Researcher: An arginine on a surface helix, flanked by acidic and small hydrophobic residues, marks this site on a YCII-related domain-containing protein from Actinomycetes. The binder is an antibody Fv.

Target: MRMAYFAVQYVYSSDAELVARVRPEHRVYLRSLVEAGSLKASGPYVGADRDSALLIFSADNVDQVRALVADDPMSVNDVLDSLTITEWNPLLGVFAS

Starting design: VH: QVQLVQSGAEVKKPGSSVKVSCKASGGTLRNSAISWVRQAPGQGLEWMGRIIFKSGTTNYAQKFQGRVTITADKSTSTAYMELSSLRSEDTAVYYCARSLDLFRDGPPIQIFFVWGQGTAVTVSS VL: DIQMTQSPSSLSASVGDRVTITCRASQSISSLLSWYQQKPGKAPKLLIYAASILRSGVPSRFSGSGSGTDFTLTITSLQPEDFATYYCQQYYSDPVTFGQGTKVEIK

Here is the predicted structure of the unmutated complex.
């Protein structure tokens, strides 16, 4: 079985109260994915024009990533304005084999 | 968490139409696909179609093409399903179900994370 | 259309039993399969997606496996609240289709 990496970018709603209300549940969810090994890194962009984040997934295929991000409290509670998933080939650095 | 609240039970005569509503509570449907799924008494689940809330794009199961119309009202975060030319075999509980349309380059992922409570529609003469 | 066939149609079991329900797709659907639980008078409830991923909040006694055409839902120690009808559903292609259901009854 061969795993692949995926870069996922979240753009959050400008409704800061909604984002703050869902954030605790979202963080619990992401920690569970880290423990499962499917989420390798997650964090907000610093200084971006929009409140946004990068998440690095390891999964068998993009359909697994789509399902995992769809189960995120941020997705379920409609907190995201948009989301992109791009397969990522880490040739150099800490994710390279 | 987003909840889906449906309109109340309906009793209809053959040949008439029914329109069922599905309203979001605790959030919006702006990044949602809303599917309609029915269940006749003692039977399984049958997908009727969906609407992409953002674009208004609909897809219908062939069985219902021509009789079903699914619409959305963005201002009230409400989806509607209208079924015309009702027959006794249309007696069922009608559910709305939410899936996500967040992905720029693909169809909605048809995993139904949230369901409405169901609307019983009885068609009898 | 992709036909989803569940087996068995019904089963009787006791609290504490291990139960297994199978679902077969008429063509490969990769791992794009969900399992739902439905109790009388209630809406279906999502248990598992992507064939094997447990939704948050679903008890760990539920598990799913399979890919391609053959899929299994397992409950390792049946509890009183698990007596319900279970449905598989493919999301590989339109139209969305469900299995016919498996009723799990108290023995």
């Amino acid at each position: 079985m061969r795993m692949a990496y995926f870069a996922v970018q979240y753009v959050y709603s400008s409704d800061a109260e909604l984002v703050a209300r869902v954030r605790p549940e979202h963080r619990v969810y992401l920690r569970s994915l880290v423990e499962a090994g499917s989420l390798k890194a997650s964090g907000p962009y610093v200084g971006a024009d929009r409140d946004s984040a990068l998440l690095i997934f390891s999964a068998d295929n993009v359909d697994q990533v789509r399902a995992l991000v769809a189960d995120d409290p941020m997705s379920v509670n409609d907190v995201l304005d948009s989301l992109t998933i791009t397969e990522w080939n880490p040739l150099l650095g800490v994710f390279a084999s | 968490q987003v909840q889906l609240v449906q309109s109340g039970a309906e009793v209809k005569k053959p040949g008439s139409s029914v329109k069922v509503s599905c309203k979001a509570s605790g959030g919006t449907l702006r990044n949602s696909a809303i599917s309609w799924v029915r269940q006749a008494p003692g039977q399984g689940l049958e997908w009727m179609g969906r609407i992409i809330f953002k674009s208004g794009t609909t897809n219908y199961a062939q069985k219902f093409q021509g009789r079903v119309t699914i619409t959305a009202d963005k201002s009230t975060s409400t989806a509607y399903m209208e079924l015309s030319s009702l027959r006794s075999e249309d007696t069922a509980v009608y559910y709305c179900a939410r899936s996500l349309d967040l992905f720029r380059d693909g169809p909605p992922i048809q995993i139904f994370f949230v369901w409405g409570q169901g609307t019983a529609v009885t068609v009898s003469s | 259309d992709i036909q989803m066939t569940q087996s068995p149609s019904s089963l009787s079991a006791s609290v504490g039993d291990r139960v297994t329900i199978t679902c077969r797709a008429s063509q490969s659907i990769s791992s794009l399969l969900s399992w739902y639980q439905q109790k009388p008078g209630k809406a279906p409830k999502l248990l598992i997606y992507a064939a094997s991923i447990l939704r948050s909040g679903v008890p760990s006694r539920f598990s799913g496996s399979g890919s391609g055409t053959d899929f299994t839902l397992t409950i390792t120690s049946l509890q009183p609240e698990d007596f319900a009808t279970y449905y598989c559903q493919q999301y590989y292609s339109d139209p969305v289709t469900f299995g016919q259901g498996t009723k799990v009854e108290i023995k």

Modeller: Structures and outcomes here are computed, with a prediction model's assessment of the interface, rather than an experiment, deciding each verdict. Numbering is sequential along each chain. Binder residues carry VH or VL; the rest are the target's. Each design is compared with the template, the best so far.

Researcher: VL Tyr91 in CDR-L3 grazes Ala67. What does mutating tyrosine 91 to phenylalanine do?

Modeller: The modelled interaction gets weaker, so tyrosine stays. Phenylalanine makes no steady target contact. The missing hydroxyl may help position neighbouring loops, though the contacts don't establish that.

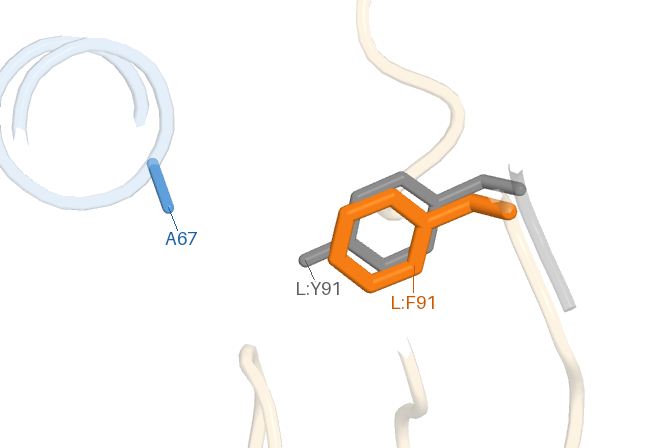
VL tyrosine 91 to phenylalanine beside Ala67, with the old side chain gray, the new one orange and target residues blue. Only one of the repeated predictions is pictured each time, with dashes for its possible hydrogen bonds; the text follows the consensus of the predictions, so the two can differ.

Researcher: In CDR-H3, VH Leu100 rests on Ala70 and Ser75. What about leucine 100 to isoleucine?

Modeller: That strengthens the modelled interaction and becomes the template. Isoleucine touches the same two residues, so the contacts leave the gain unexplained. Branching nearer the backbone may suit this spot.

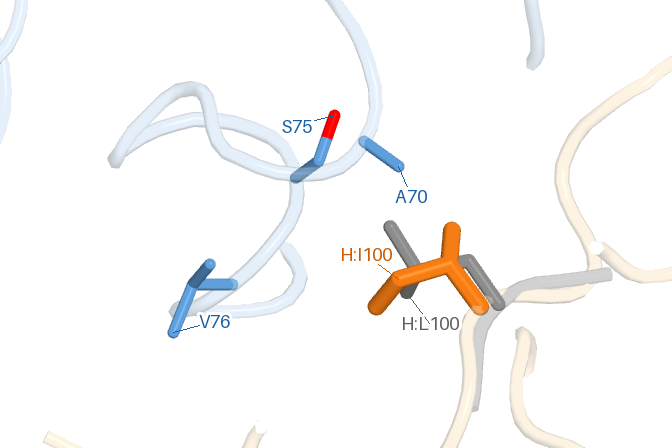
VH leucine 100 to isoleucine near Ala70, Ser75 and Val76.

Researcher: Now take VH arginine 104 to aspartate, VH aspartate 105 to glycine and VL leucine 32 to lysine. VH Arg104 lies against Thr84 with a backbone hydrogen bond to Leu83, VH Asp105 has no steady partner, and VL Leu32 touches Asp63.

Modeller: The modelled interaction gets stronger, and all three carry forward. VH Asp104 forms a salt bridge with Arg66 and touches Leu83, VL Lys32 forms one with Asp63, and VH Gly105 makes no steady contact. Matching both charges probably outweighs losing the VH Arg30 bridge to Asp81, but no mutation can be credited alone.

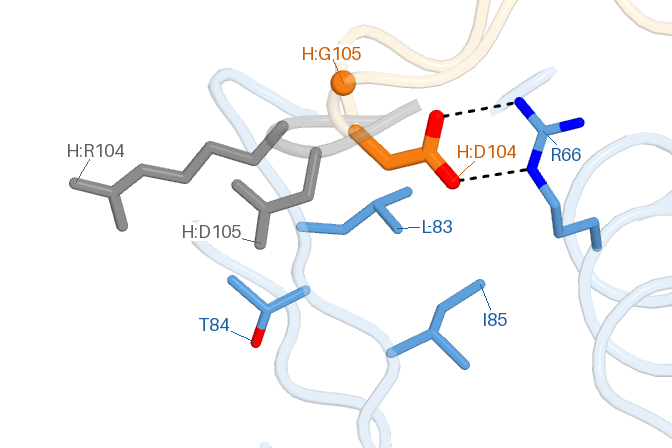
VH arginine 104 to aspartate and aspartate 105 to glycine, with Arg66, Leu83, Thr84 and Ile85.

Researcher: VH Ile109 leans on Arg66, and VH Phe113 on Ala70 and Asp71. Suppose isoleucine 109 goes to valine and phenylalanine 113 to leucine?

Modeller: The pair gives a stronger modelled interaction and joins the template. VH Val109 reaches Arg66, Ala67 and Ala70, while VH Leu113 only brushes Ala70, Asp71 and Val76. Less bulk may let the loop settle against the helix.

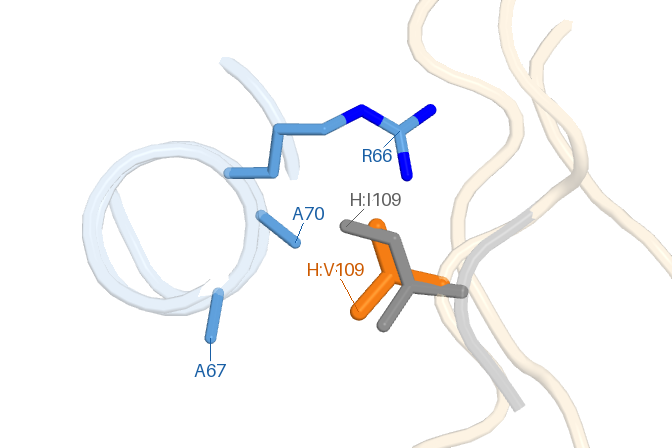
VH isoleucine 109 to valine beside Arg66, Ala67 and Ala70.

Researcher: What about VH isoleucine 100 to histidine, aspartate 104 to proline and valine 109 to methionine? These currently hold Ala70 and Ser75, the Arg66 bridge, and the helix around Ala67, respectively.

Modeller: The modelled interaction becomes much weaker. VH His100 adds a hydrogen bond to the Ala70 backbone, but VH Pro104 has no steady partner and VH Met109 misses Ala70. VH Pro107 also loses its backbone bond to Arg66. Loosening the hold on that arginine is a plausible cause.

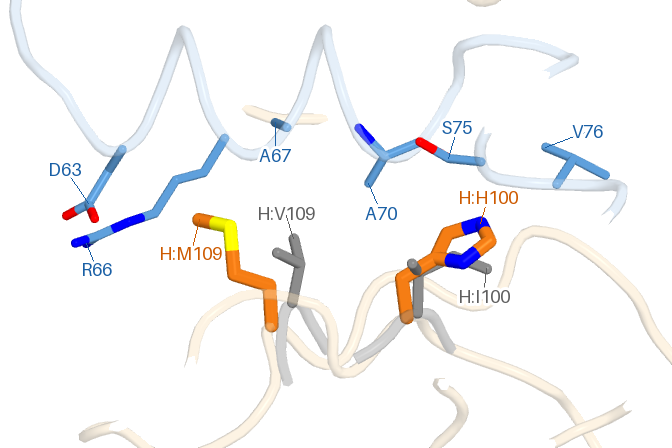
VH isoleucine 100 to histidine and valine 109 to methionine, near Arg66, Ala67, Ala70 and Ser75.

Researcher: With VH Ile100 back on Ala70 and Ser75, and VH Asp104 on Arg66, how do isoleucine 100 to tryptophan and aspartate 104 to glutamine fare?

Modeller: They weaken the modelled interaction greatly. Tryptophan extends to Leu80 and Leu83, but neutral glutamine loses the bridge and VH Leu102 leaves Val69. Crowding, lost charge or both could outweigh the added contact.

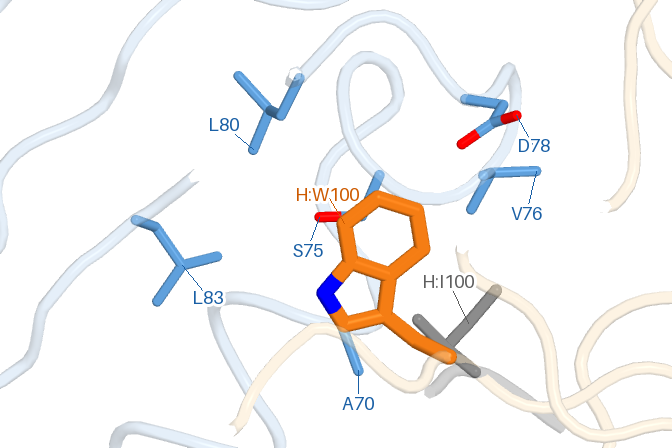
VH isoleucine 100 to tryptophan among Ala70, Ser75, Leu80 and Leu83.

Researcher: Consider VH leucine 102 to isoleucine with VL tyrosine 49 to phenylalanine. The leucine nestles among Arg66, Val69, Ala70 and Leu83. The framework tyrosine covers Ala67, Leu68 and Asp71, and hydrogen bonds to Tyr29 and Asp71.

Modeller: The modelled interaction is far weaker. Both replacements keep their packing partners, but phenylalanine cannot make either hydrogen bond, and VH Ile100 slips off Ser75. The hydroxyl is the leading suspect, although the leucine's shape may matter too.

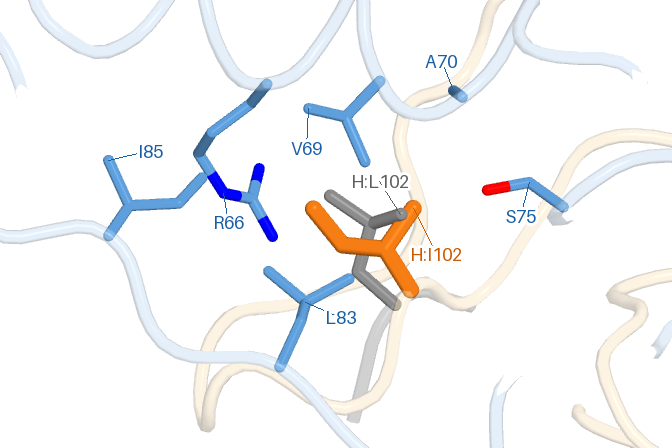
VH leucine 102 to isoleucine among Arg66, Val69, Ala70 and Leu83.

Researcher: How about VH aspartate 104 to asparagine, VH leucine 113 to glycine and VL tyrosine 49 to histidine? That involves the Arg66 bridge, light contact around Ala70, and the bonds to Tyr29 and Asp71.

Modeller: The modelled interaction weakens sharply, and the antibody cannot be placed reliably. Asparagine lacks the charge, histidine is shorter than tyrosine, and glycine has no side chain. Any could contribute.

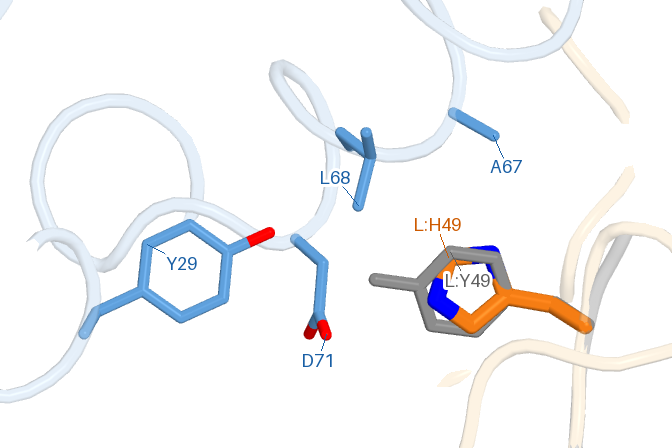
VL tyrosine 49 to histidine, laid onto the template's pose, with Tyr29, Ala67, Leu68 and Asp71.

Researcher: VH Phe103 now skims Leu83, VH Ile111 sits on Ala67, and VL Ser31 grazes Gln64. What follows from phenylalanine 103 to tyrosine, isoleucine 111 to proline and serine 31 to glycine?

Modeller: A much weaker modelled interaction, with no dependable structure to inspect. Proline might distort CDR-H3, but the three effects cannot be separated.

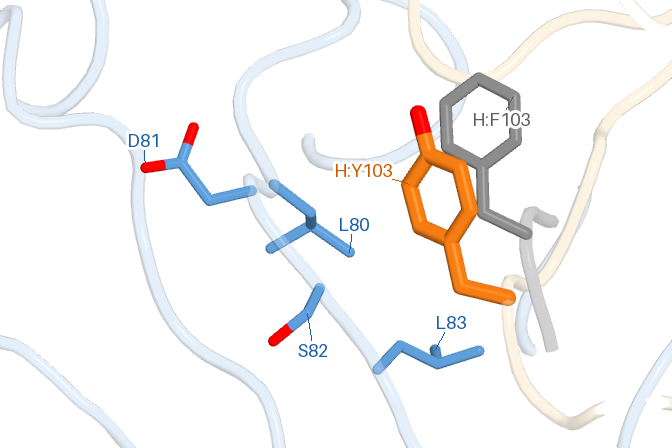
VH phenylalanine 103 to tyrosine near Leu80, Asp81, Ser82 and Leu83.

Researcher: Take VH threonine 28 to asparagine, isoleucine 100 to lysine and glycine 106 to leucine. The threonine, in CDR-H1, hydrogen bonds to Asp78, the isoleucine meets Ala70 and Ser75, and the glycine brushes Arg66.

Modeller: Together they leave the modelled interaction far weaker. VH Asn28 loses its bond, while VH Lys100 gains one to the Ser75 backbone and VH Leu106 presses on Arg66. Burying lysine's charge could be costly, as could replacing a flexible glycine.

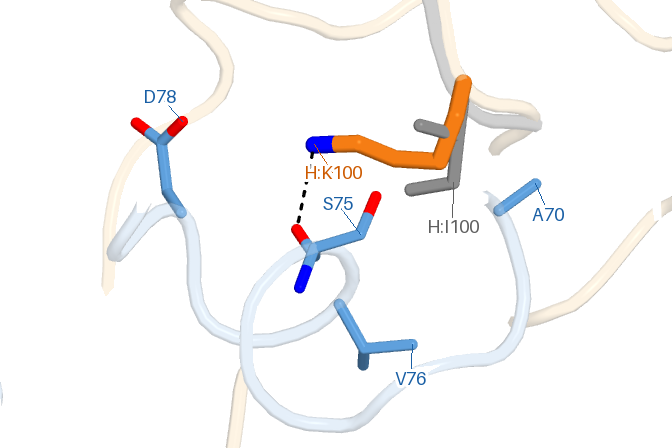
VH isoleucine 100 to lysine near Ala70, Ser75, Val76 and Asp78.

Researcher: In CDR-L2, VL Ala50 just reaches Gln64 and VL Ile53 lies on Leu68. What about alanine 50 to proline and isoleucine 53 to arginine?

Modeller: The modelled interaction weakens by a wide margin. Proline sits against Gln64 and arginine still meets Leu68, but VH Leu102 loses Leu83 and VH Ile111 loses Ala67. These mutations may disturb how CDR-H3 seats, and arginine is a less natural partner for leucine.

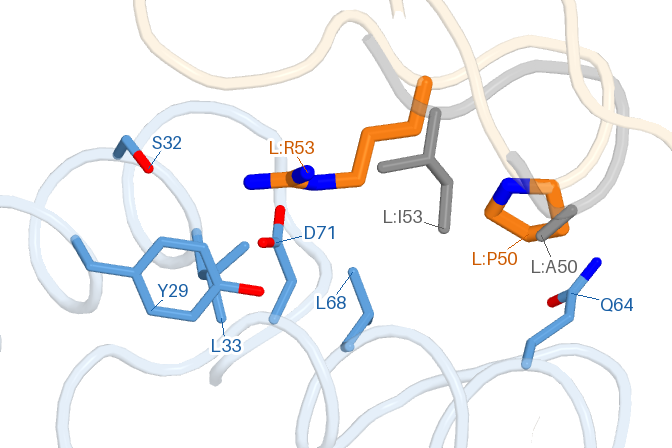
VL isoleucine 53 to arginine and alanine 50 to proline, near Tyr29, Gln64, Leu68 and Asp71.

Researcher: VL Ser56 makes glancing contact with Tyr29. What does serine 56 to glycine do?

Modeller: The modelled interaction is essentially unchanged, so the template stands. The Tyr29 contact disappears and VH Val109 leaves Ala67, suggesting that neither contributes much.

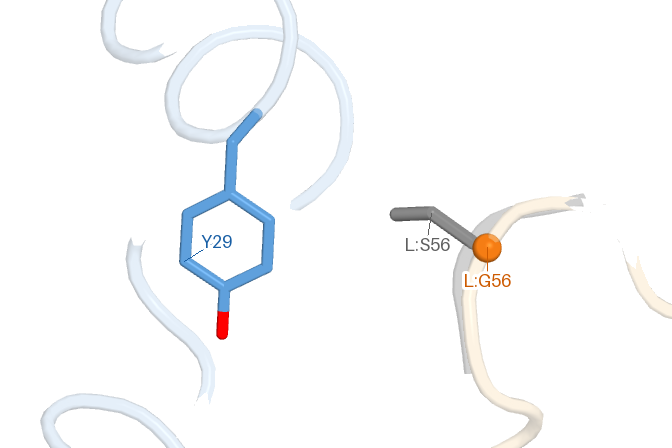
VL serine 56 to glycine beside Tyr29.

Researcher: Suppose VH aspartate 104 goes to lysine, proline 107 to tyrosine and leucine 113 to phenylalanine. The first two hold Arg66, by salt bridge and backbone bond, while the leucine skims Ala70, Asp71 and Val76.

Modeller: Here the modelled interaction gets much weaker, and the antibody shifts position. VH Phe113 rests on Ala70 and Asp71, but VH Lys104 only grazes Arg66 and VH Tyr107 has no steady partner. Both bonds to the arginine are gone, and like charges probably repel.

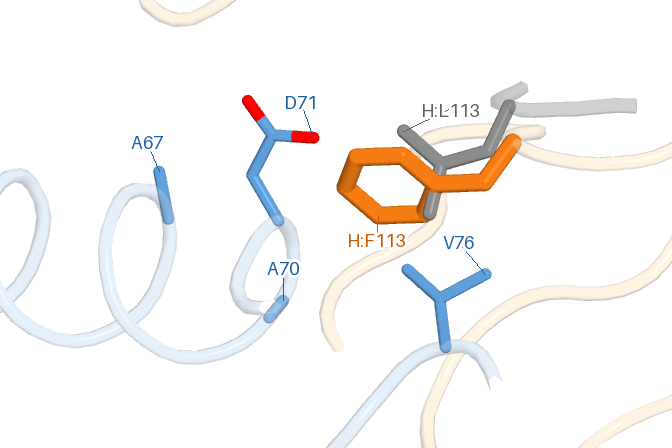
VH leucine 113 to phenylalanine with Ala67, Ala70, Asp71 and Val76.

Researcher: And VH arginine 30 to threonine, VH leucine 113 to glutamate and VL arginine 55 to tyrosine? VH Arg30 pairs with Asp78 and bonds to the Leu80 backbone, VH Leu113 lies near Asp71, and VL Arg55 pairs with Asp71.

Modeller: The modelled interaction is greatly weakened, with no trustworthy arrangement of the complex. Removing two positive charges and adding a negative one presumably suits this acidic stretch poorly.

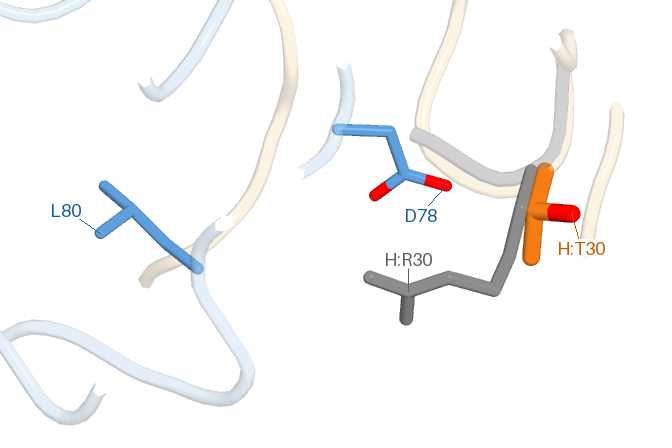
VH arginine 30 to threonine, laid onto the template's pose, near Asp78 and Leu80.

Researcher: VH Val109 contacts Arg66, Ala67 and Ala70. What about valine 109 to proline alone?

Modeller: The modelled interaction stays about the same, and valine is kept. Proline hardly reaches Arg66, but VH Gly106 gains a backbone hydrogen bond to it. Either that compensates or valine's packing is dispensable.

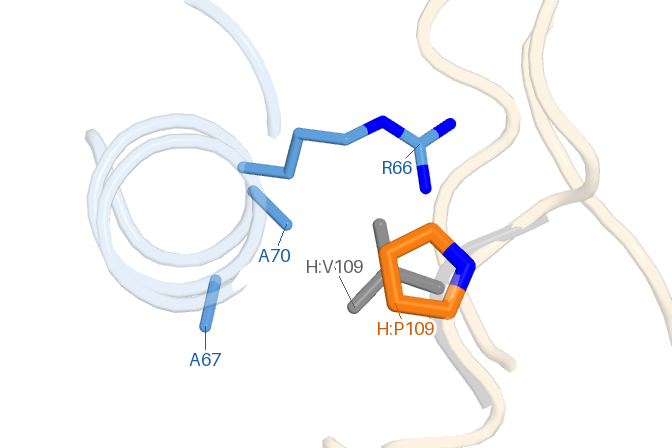
VH valine 109 to proline beside Arg66, Ala67 and Ala70.

Researcher: Consider VH isoleucine 100 to leucine, VH valine 109 to isoleucine and VL serine 31 to asparagine. The VH residues share Ala70, with Ser75 on one side and Arg66 and Ala67 on the other; the serine grazes Gln64.

Modeller: The result is a far weaker modelled interaction and an uncertain placement. Both VH mutations undo changes from earlier gains, which fits a preference for those shapes, but the asparagine could also be responsible.

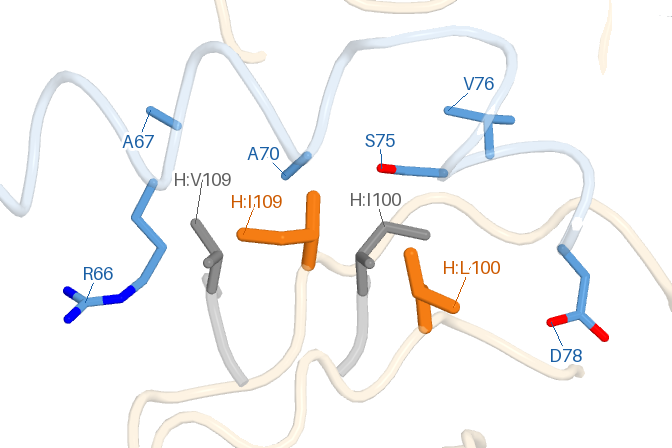
VH valine 109 to isoleucine and isoleucine 100 to leucine, near Arg66, Ala67, Ala70 and Ser75.

Researcher: VH Arg98 hydrogen bonds to the Val76 backbone, and VL Arg55 bridges to Asp71. What happens with arginine 98 to tyrosine and arginine 55 to asparagine?

Modeller: The modelled interaction gets much weaker, and no reliable complex emerges. Both designs that replace VL Arg55 end this way, which suggests its charge matters, though neither isolates it.

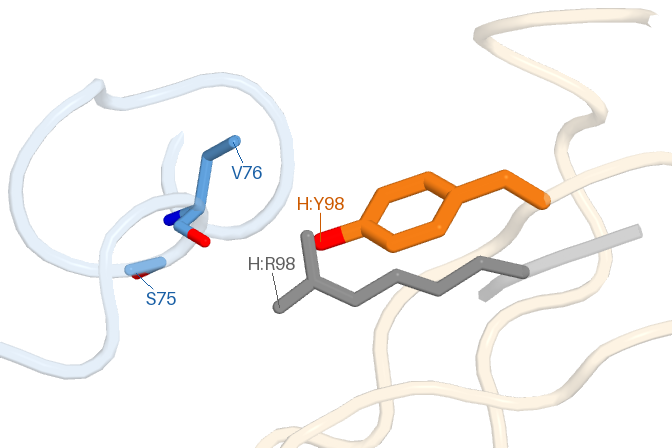
VH arginine 98 to tyrosine near Ser75 and Val76.

Researcher: Which design comes out best overall?

Modeller: The one carrying VH Ile100, Asp104, Gly105, Val109 and Leu113 with VL Lys32. Its modelled interaction is far stronger than the starting design's, and its interface is confidently predicted.

Final design: VH: QVQLVQSGAEVKKPGSSVKVSCKASGGTLRNSAISWVRQAPGQGLEWMGRIIFKSGTTNYAQKFQGRVTITADKSTSTAYMELSSLRSEDTAVYYCARSIDLFDGGPPVQIFLVWGQGTAVTVSS VL: DIQMTQSPSSLSASVGDRVTITCRASQSISSKLSWYQQKPGKAPKLLIYAASILRSGVPSRFSGSGSGTDFTLTITSLQPEDFATYYCQQYYSDPVTFGQGTKVEIK

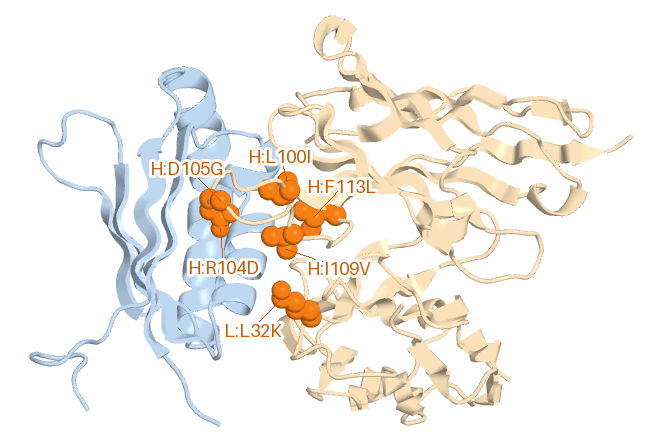
The final complex, with the target pale blue, the binder pale orange and side chains differing from the start as orange spheres.

Researcher: So what does this target want from a binder?

Modeller: The predictions favor matched charges around a compact hydrophobic centre. Arg66 takes an acid at VH 104 and a backbone bond from VH Pro107. Asp63, Asp71 and Asp78 take positive partners: VL Lys32, VL Arg55 and VH Arg30. VL Tyr49 offers its hydroxyl to Tyr29 and Asp71, while VH Thr28, Asn31 and Arg98 hydrogen bond along the stretch from Ser75 to Asp78.

The surface from Ala67 to Ala70 suits aliphatic side chains at VH 100, 102 and 111 and VL 53, with isoleucine preferred over leucine at VH 100. VH 109 accepts valine or proline, and VL 56 tolerates glycine.

The predictions argue against bulky or charged residues at VH 100, losing the acid at VH 104, removing the arginines or the hydroxyls of VL Tyr49 and Tyr91, and adding contacts at the expense of charge pairs. Most of those warnings come from combined mutations, so the overall pattern is firmer than the verdict on any one position.